User: The target is a META domain-containing protein from Lentzea, possibly just one domain of it.

Target sequence: MRELEGAWTVDGLVADGDVSPLPAGVKATISFEEGRIHVHGGCNSGSADGCEVDGRTITFGPLVSTLMLCGPDEMAVEHAVFTVLGRGEVTYRVDGEAVTLTNAEGAGLRLRR

Starting minibinder: GPPGRLVVTIVSHSPKVKVEVEPEGVEDPEEVRRLLEELLERVIGINPENEEAIQQVRDMLAKYA

This is the structural model for those sequences.
Amino acid sequence: MRELEGAWTVDGLVADGDVSPLPAGVKATISFEEGRIHVHGGCNSGSADGCEVDGRTITFGPLVSTLMLCGPDEMAVEHAVFTVLGRGEVTYRVDGEAVTLTNAEGAGLRLRR
Amino acid sequence: GPPGRLVVTIVSHSPKVKVEVEPEGVEDPEEVRRLLEELLERVIGINPENEEAIQQVRDMLAKYA
Repeated sequence: MRELEGAWTVDGLVADGDVSPLPAGVKATISFEEGRIHVHGGCNSGSADGCEVDGRTITFGPLVSTLMLCGPDEMAVEHAVFTVLGRGEVTYRVDGEAVTLTNAEGAGLRLRR
Repeated sequence: GPPGRLVVTIVSHSPKVKVEVEPEGVEDPEEVRRLLEELLERVIGINPENEEAIQQVRDMLAKYA
């Protein structure tokens, strides 16, 4: 967990093995602190308790979030973010200063500090 | 003023699948319906095979049809 602690910017959406940048002007972030994951998906934010790391697997409890409507670019990014995180389990890989989270379905998020 | 919103909790693992929804600052039935349509897309995106969660949101939507 220590290598993951703190705030990360989402700078890529992983789908079908491809990494896409976020639309211009959309910001998304993930942070890990004291057994919690916090996420801002572009429009809405959420958090989950019970965040634990075992090897390279991160698990966490139910994600509680707001759901309000923003523009289509923000909603598209947040759909991707919550799709990756919504099952409460991801694996991570460190590649230099970047970290990539992926779920068992192959959807993922590329993070940078 | 700010648009209304839902506060949602999605428990992804069946059979303990739960979708809990609490409207905040929204009383217009049409606005609730639009938010629930967005919630349906999120639940499907998380796990399209989660028929119980999808049906829960569809049941909620039926109240606003």

The structures and binding effects here are computed, so they are presumably reasonable guesses, but none is a measurement. What happens in a trial with phenylalanine in place of the binder's Ser12?

Model: The modelled interaction gets stronger, and the swap is kept. Serine in this loop only grazes the target's Gly86 and Arg87, whereas the ring rests against Arg87, probably offering more surface to bury. The binder's Leu35 and Arg42 also gain contact with target Leu67.

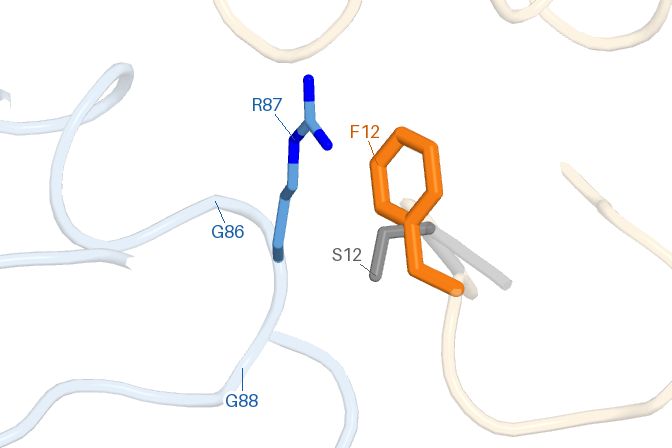
Phenylalanine in place of Ser12 near target Gly86, Arg87 and Gly88, with the old side chain gray, the new one orange and target residues blue. In every panel, a dashed line is a polar contact in that particular model; the discussion ignores those that don't recur across predictions.

User: What about leucine in place of Ile46?

Model: The calculation strongly disfavors it. In the binder's helix, Ile46 sits against target Gly86, and its backbone hydrogen-bonds to Arg87. With leucine, no reliable placement emerges. Both are hydrophobic, so the position of the branch may matter.

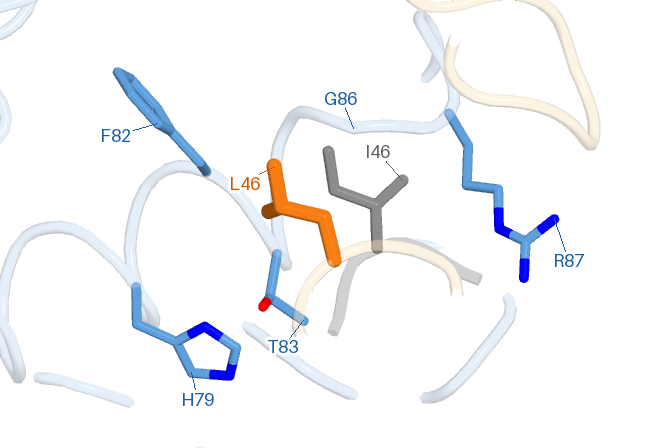
Leucine in place of Ile46, near target Phe82, Gly86 and Arg87.

User: And leucine in place of both Gly4 and Ile10, tryptophan in place of Thr9 and serine in place of Gly45?

Model: The modelled interaction gets much weaker, and the binder's position becomes uncertain. Thr9, on its first strand, had leaned on target Val64; the other three hardly met the target. Tryptophan may crowd the strand, but no swap is isolated.

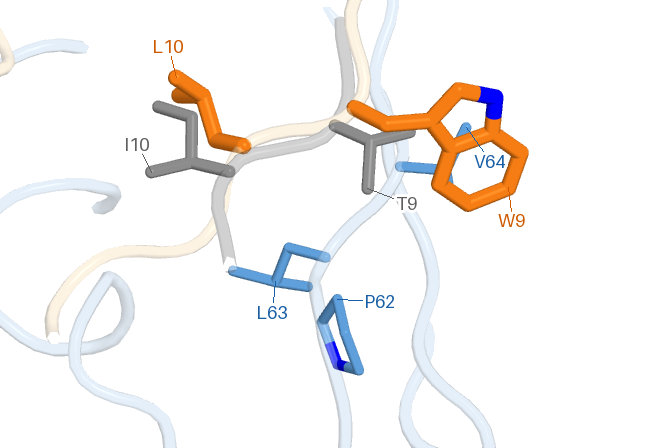
Tryptophan in place of Thr9 and leucine in place of Ile10, overlaid on the earlier pose near target Pro62, Leu63 and Val64.

User: How about phenylalanine in place of Arg5, tryptophan in place of Phe12, lysine in place of Leu39 and histidine in place of Gly45?

Model: This set is heavily disfavored by the calculation, which finds no dependable arrangement. Originally, Arg5 meets target Thr66 and Met68, Phe12 meets Arg87, and Leu39 meets Leu67. A charge beside that leucine could be costly, though any of the swaps might contribute.

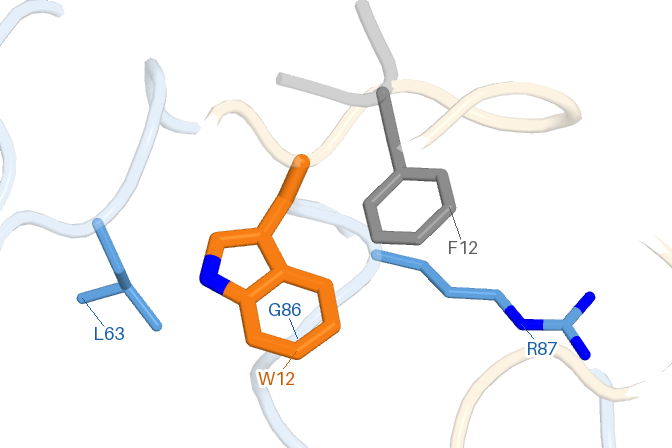
Tryptophan in place of Phe12, overlaid on the earlier pose near target Leu63, Gly86 and Arg87.

User: What comes of phenylalanine in place of both Leu6 and Leu35, alanine in place of Glu41 and glutamate in place of Arg42?

Model: A far weaker modelled interaction, with no trustworthy pose. Leu6 had paired its backbone with target Leu67, and Leu35 had covered Leu67, Met68 and Leu69. Arg42 had hydrogen-bonded to target Ser65 and formed a salt bridge with Glu78. Reversing that charge plausibly causes repulsion, though its share is unknown.

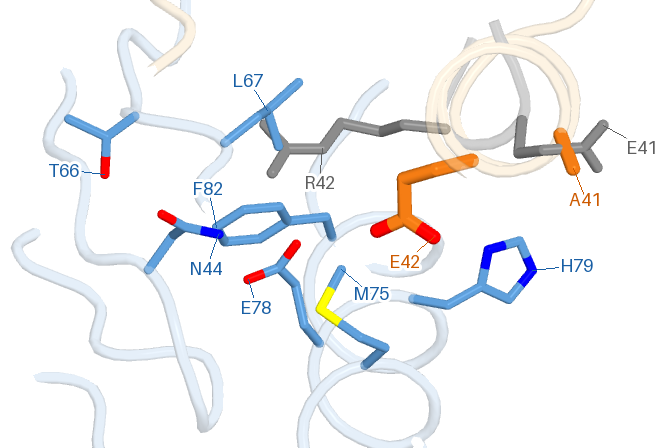
Glutamate in place of Arg42 and alanine in place of Glu41, near target Leu67, Glu78, His79 and Phe82.

User: What does phenylalanine in place of Glu38 do?

Model: It is strongly disfavored by the calculation. The helix's glutamate lies against target Leu67, Leu69 and Met75; the ring keeps only the latter two. Binder Leu35 and Arg42 also lose Leu67, and Arg42 loses its bond to Ser65. A new backbone bond from binder Ile10 to target Leu63 evidently cannot compensate.

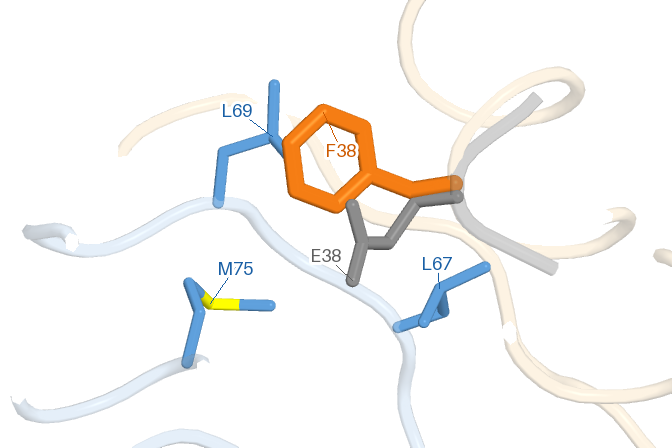
Phenylalanine in place of Glu38, near target Leu67, Leu69 and Met75.

User: And valine in place of Pro3, arginine in place of Val11, tyrosine in place of Phe12 and threonine in place of Arg42?

Model: The modelled interaction weakens sharply. Binder positions 11 and 12 keep their partners, and position 3 was already peripheral. Thr42 still touches target Phe82 and gains a hydrogen bond to His79, but loses Ser65, Leu67 and Glu78. That makes the missing arginine a likely, unproven cause.

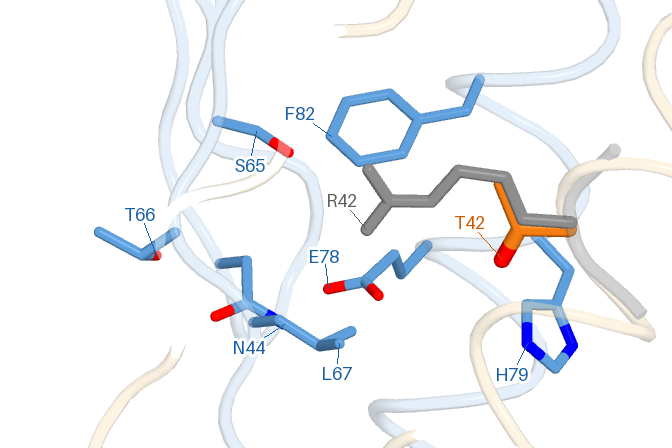
Threonine in place of Arg42, near target Ser65, Leu67, Glu78, His79 and Phe82.

User: What about alanine in place of Leu39, aspartate in place of Glu41, lysine in place of Arg42 and glutamine in place of Asn47?

Model: The calculation disfavors this by a wide margin and cannot place the binder reliably. Alanine offers target Leu67 less surface, lysine lacks arginine's broad hydrogen-bonding tip, and glutamine could disturb Asn47's bond to target Arg87. These possibilities cannot be separated.

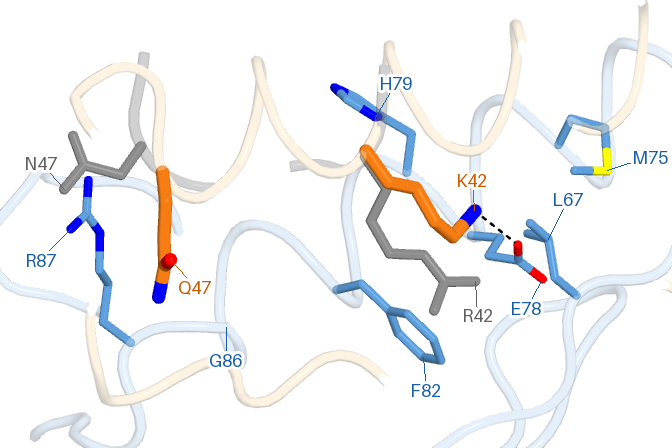
Lysine in place of Arg42 and glutamine in place of Asn47, near target Glu78, Phe82 and Arg87.

User: How does tyrosine in place of Arg5 fare?

Model: The calculation favors it, so it joins Phe12 in the best design so far. Both side chains lie against target Thr66 and Met68. The contacts don't explain the gain, though an uncharged ring may suit methionine better.

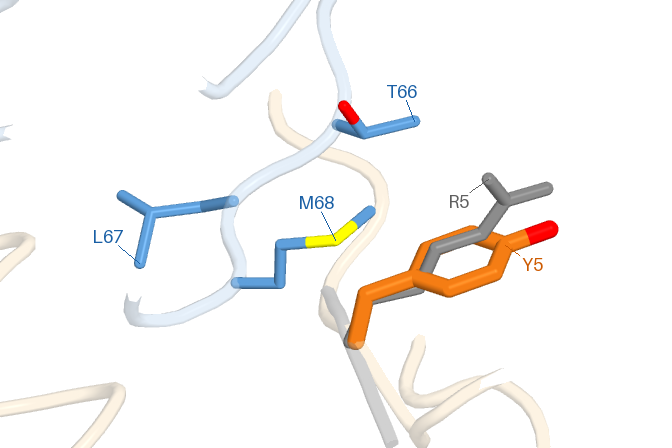
Tyrosine in place of Arg5, near target Thr66, Leu67 and Met68.

User: And glutamate in place of Tyr5, alanine in place of Glu38, arginine in place of Glu41 and glutamine in place of Ala65?

Model: Together they make the modelled interaction much weaker. Glu5 keeps the same neighbors, but Ala38 loses target Leu67 and Met75 and only brushes Leu69, perhaps leaving a gap. Binder Phe12 loses target Gly88, while positions 41 and 65 contribute little direct contact.

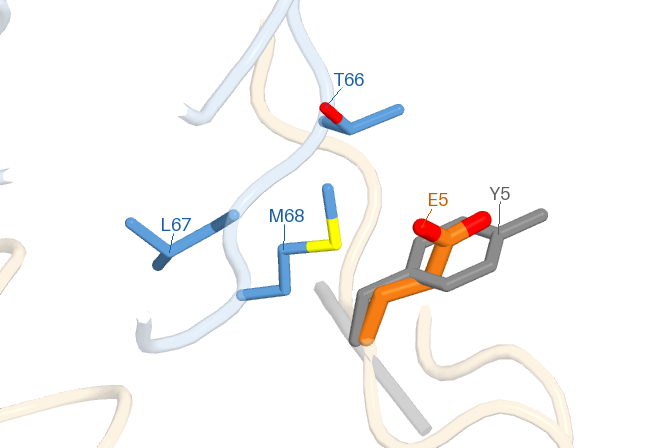
Glutamate in place of Tyr5, near target Thr66, Leu67 and Met68.

User: What about arginine in place of Phe12?

Model: That is greatly disfavored by the calculation. In the best design so far, the ring contacts target Gly61, Pro62 and Gly86 through Gly88. Arginine merely skims Gly86, and its charge may be unwelcome near target Arg87.

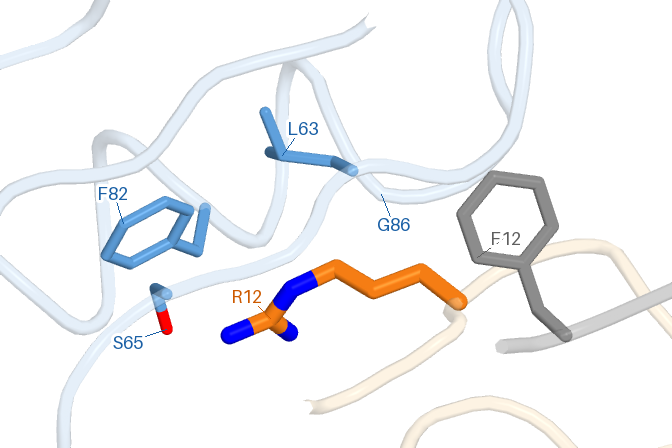
Arginine in place of Phe12, with the old binder overlaid on the new pose near target Leu63, Ser65, Phe82 and Gly86.

User: And aspartate in place of Ile46?

Model: The modelled interaction gets far weaker, with no settled pose. Isoleucine's nonpolar contact with target Gly86 would give way to a charge. Since leucine also fares badly, this spot seems sensitive to shape as well.

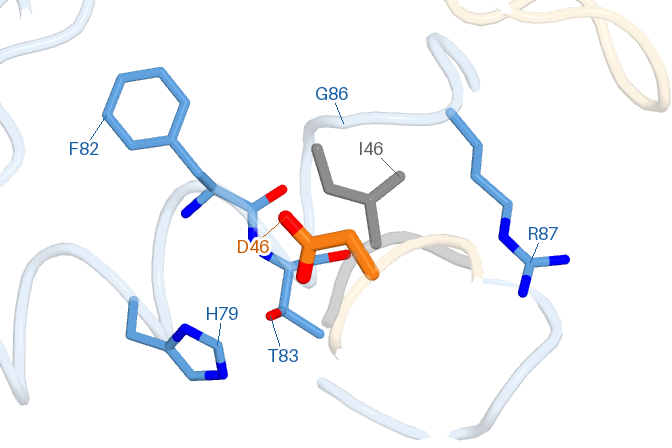
Aspartate in place of Ile46, overlaid on the earlier pose near target Phe82, Gly86 and Arg87.

User: What happens with tryptophan in place of Asn47?

Model: The calculation heavily disfavors it. The loop's asparagine hydrogen-bonds to target Arg87; tryptophan touches Arg87 but bonds to Gly86's backbone. Binder Glu49 gains a salt bridge with Arg87, yet binder Arg42 loses Ser65 and Phe82. The bulky ring may shift the helix.

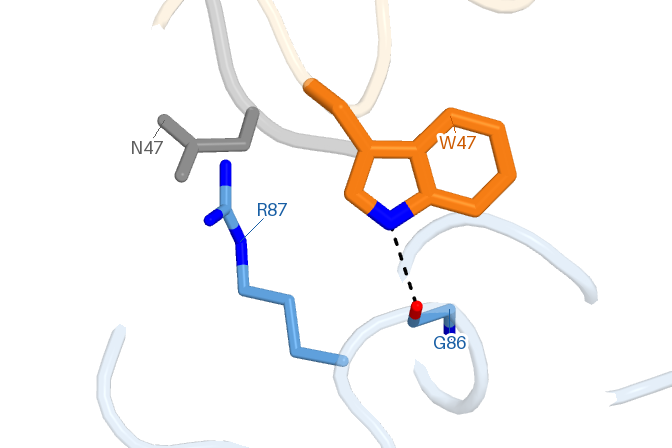
Tryptophan in place of Asn47, near target Gly86 and Arg87.

User: And aspartate in place of Gly45?

Model: The modelled interaction becomes much weaker. This helix glycine scarcely touches target His79 and Thr83. Aspartate adds a hydrogen bond to His79, and binder Ile10 adds one to target Leu63, while Phe12 loses Gly88. These contacts don't explain so large a drop.

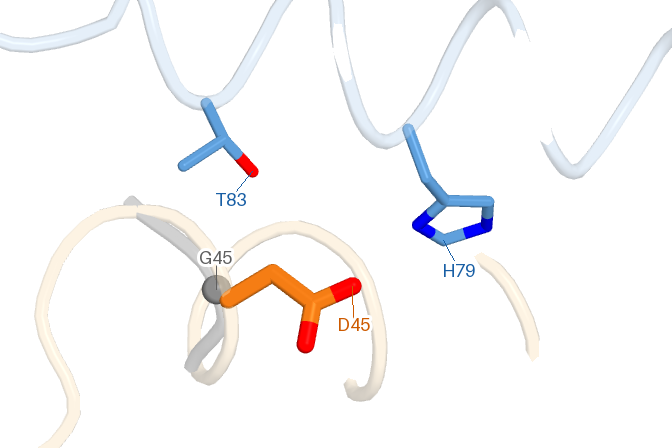
Aspartate in place of Gly45, near target His79 and Thr83.

User: How about lysine in place of Val8?

Model: It is sharply disfavored, and the calculation yields no convincing complex. Val8 pairs its backbone with target Ser65 and nestles against Leu67. Valine suits strands and nonpolar surroundings, so a long, charged side chain probably disrupts this pairing.

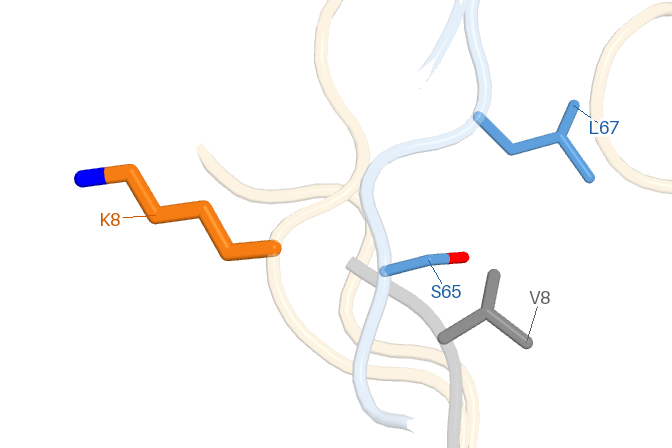
Lysine in place of Val8, overlaid on the earlier pose near target Ser65 and Leu67.

User: What about glutamine in place of Val11, glutamate in place of Arg34, arginine in place of Glu41 and aspartate in place of Asn47?

Model: The modelled interaction gets stronger, and all four are carried forward. Asp47 turns the hydrogen bond with target Arg87 into a salt bridge, a plausible but untested source of the gain. Gln11 still meets target Pro62, and positions 34 and 41 remain marginal. Binder Ile46 gains target Phe82, while Phe12 loses Arg87 and Gly88.

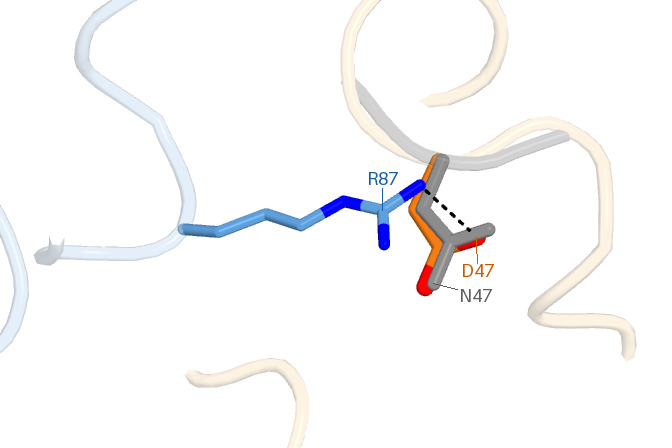
Aspartate in place of Asn47, near target Arg87.

User: And methionine in place of Arg41?

Model: The modelled interaction is essentially unchanged, so arginine stays. Either side chain only grazes target His79, suggesting that the charge here matters little.

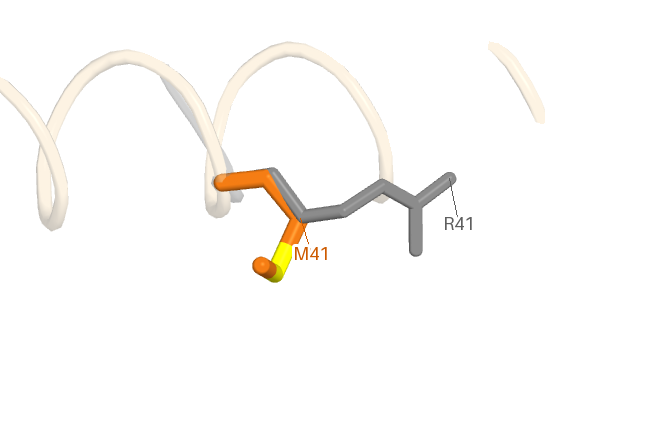
Methionine in place of Arg41, with no target residue close enough to be drawn.

User: What does glutamate in place of Tyr5 do alone?

Model: The modelled interaction gets weaker. Target Thr66 and Met68 remain its neighbors, but binder Leu35, Glu38 and Arg42 lose contact with target Leu67, even as Leu6 gains it. Tyrosine outperforms both charged residues here, perhaps by helping seat the binder.

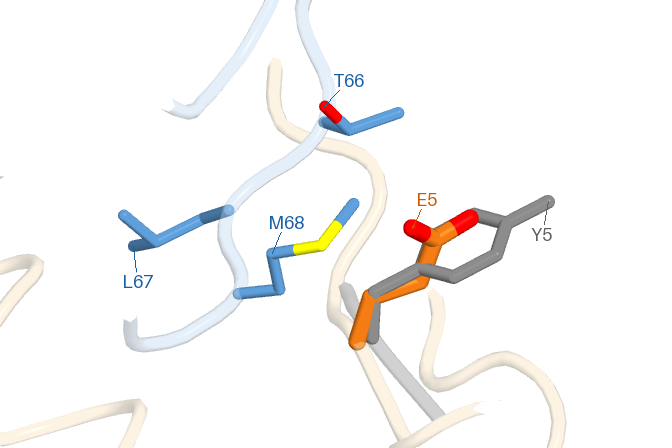
Glutamate in place of Tyr5, near target Thr66, Leu67 and Met68.

User: Which design is best overall, and what does this target want?

Model: The best carries Tyr5, Gln11, Phe12, Glu34, Arg41 and Asp47. The calculation favors it greatly over the start and is confident of its interface.

Final sequence: GPPGYLVVTIQFHSPKVKVEVEPEGVEDPEEVRELLEELLRRVIGIDPENEEAIQQVRDMLAKYA

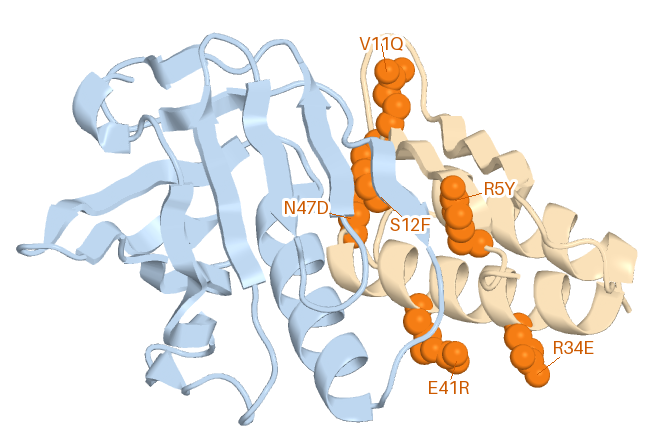
The whole final complex, with the target pale blue, the binder pale orange and side chains that differ from the start as orange spheres.

The predictions favor a binder strand that pairs Leu6 and Val8 with target Leu67 and Ser65, flanked by aromatic rings: Tyr5 against target Met68 and Phe12 near Gly86. Along the binder's helix, Leu35, Glu38 and Leu39 cover the nonpolar patch around target Leu67, and Ile46 fits against Phe82 and Gly86. Opposite charges pair binder Arg42 with target Glu78 and binder Asp47 with target Arg87, although neither is tested alone.

In the binder, the predictions argue against charges at positions 5 and 12, lysine at 8, aspartate at 45, large rings at 38 or 47, and even a conservative replacement of Ile46. Position 41 appears tolerant. Above all, they favor preserving the contacts around target Leu67 and Ser65 over adding hydrogen bonds elsewhere.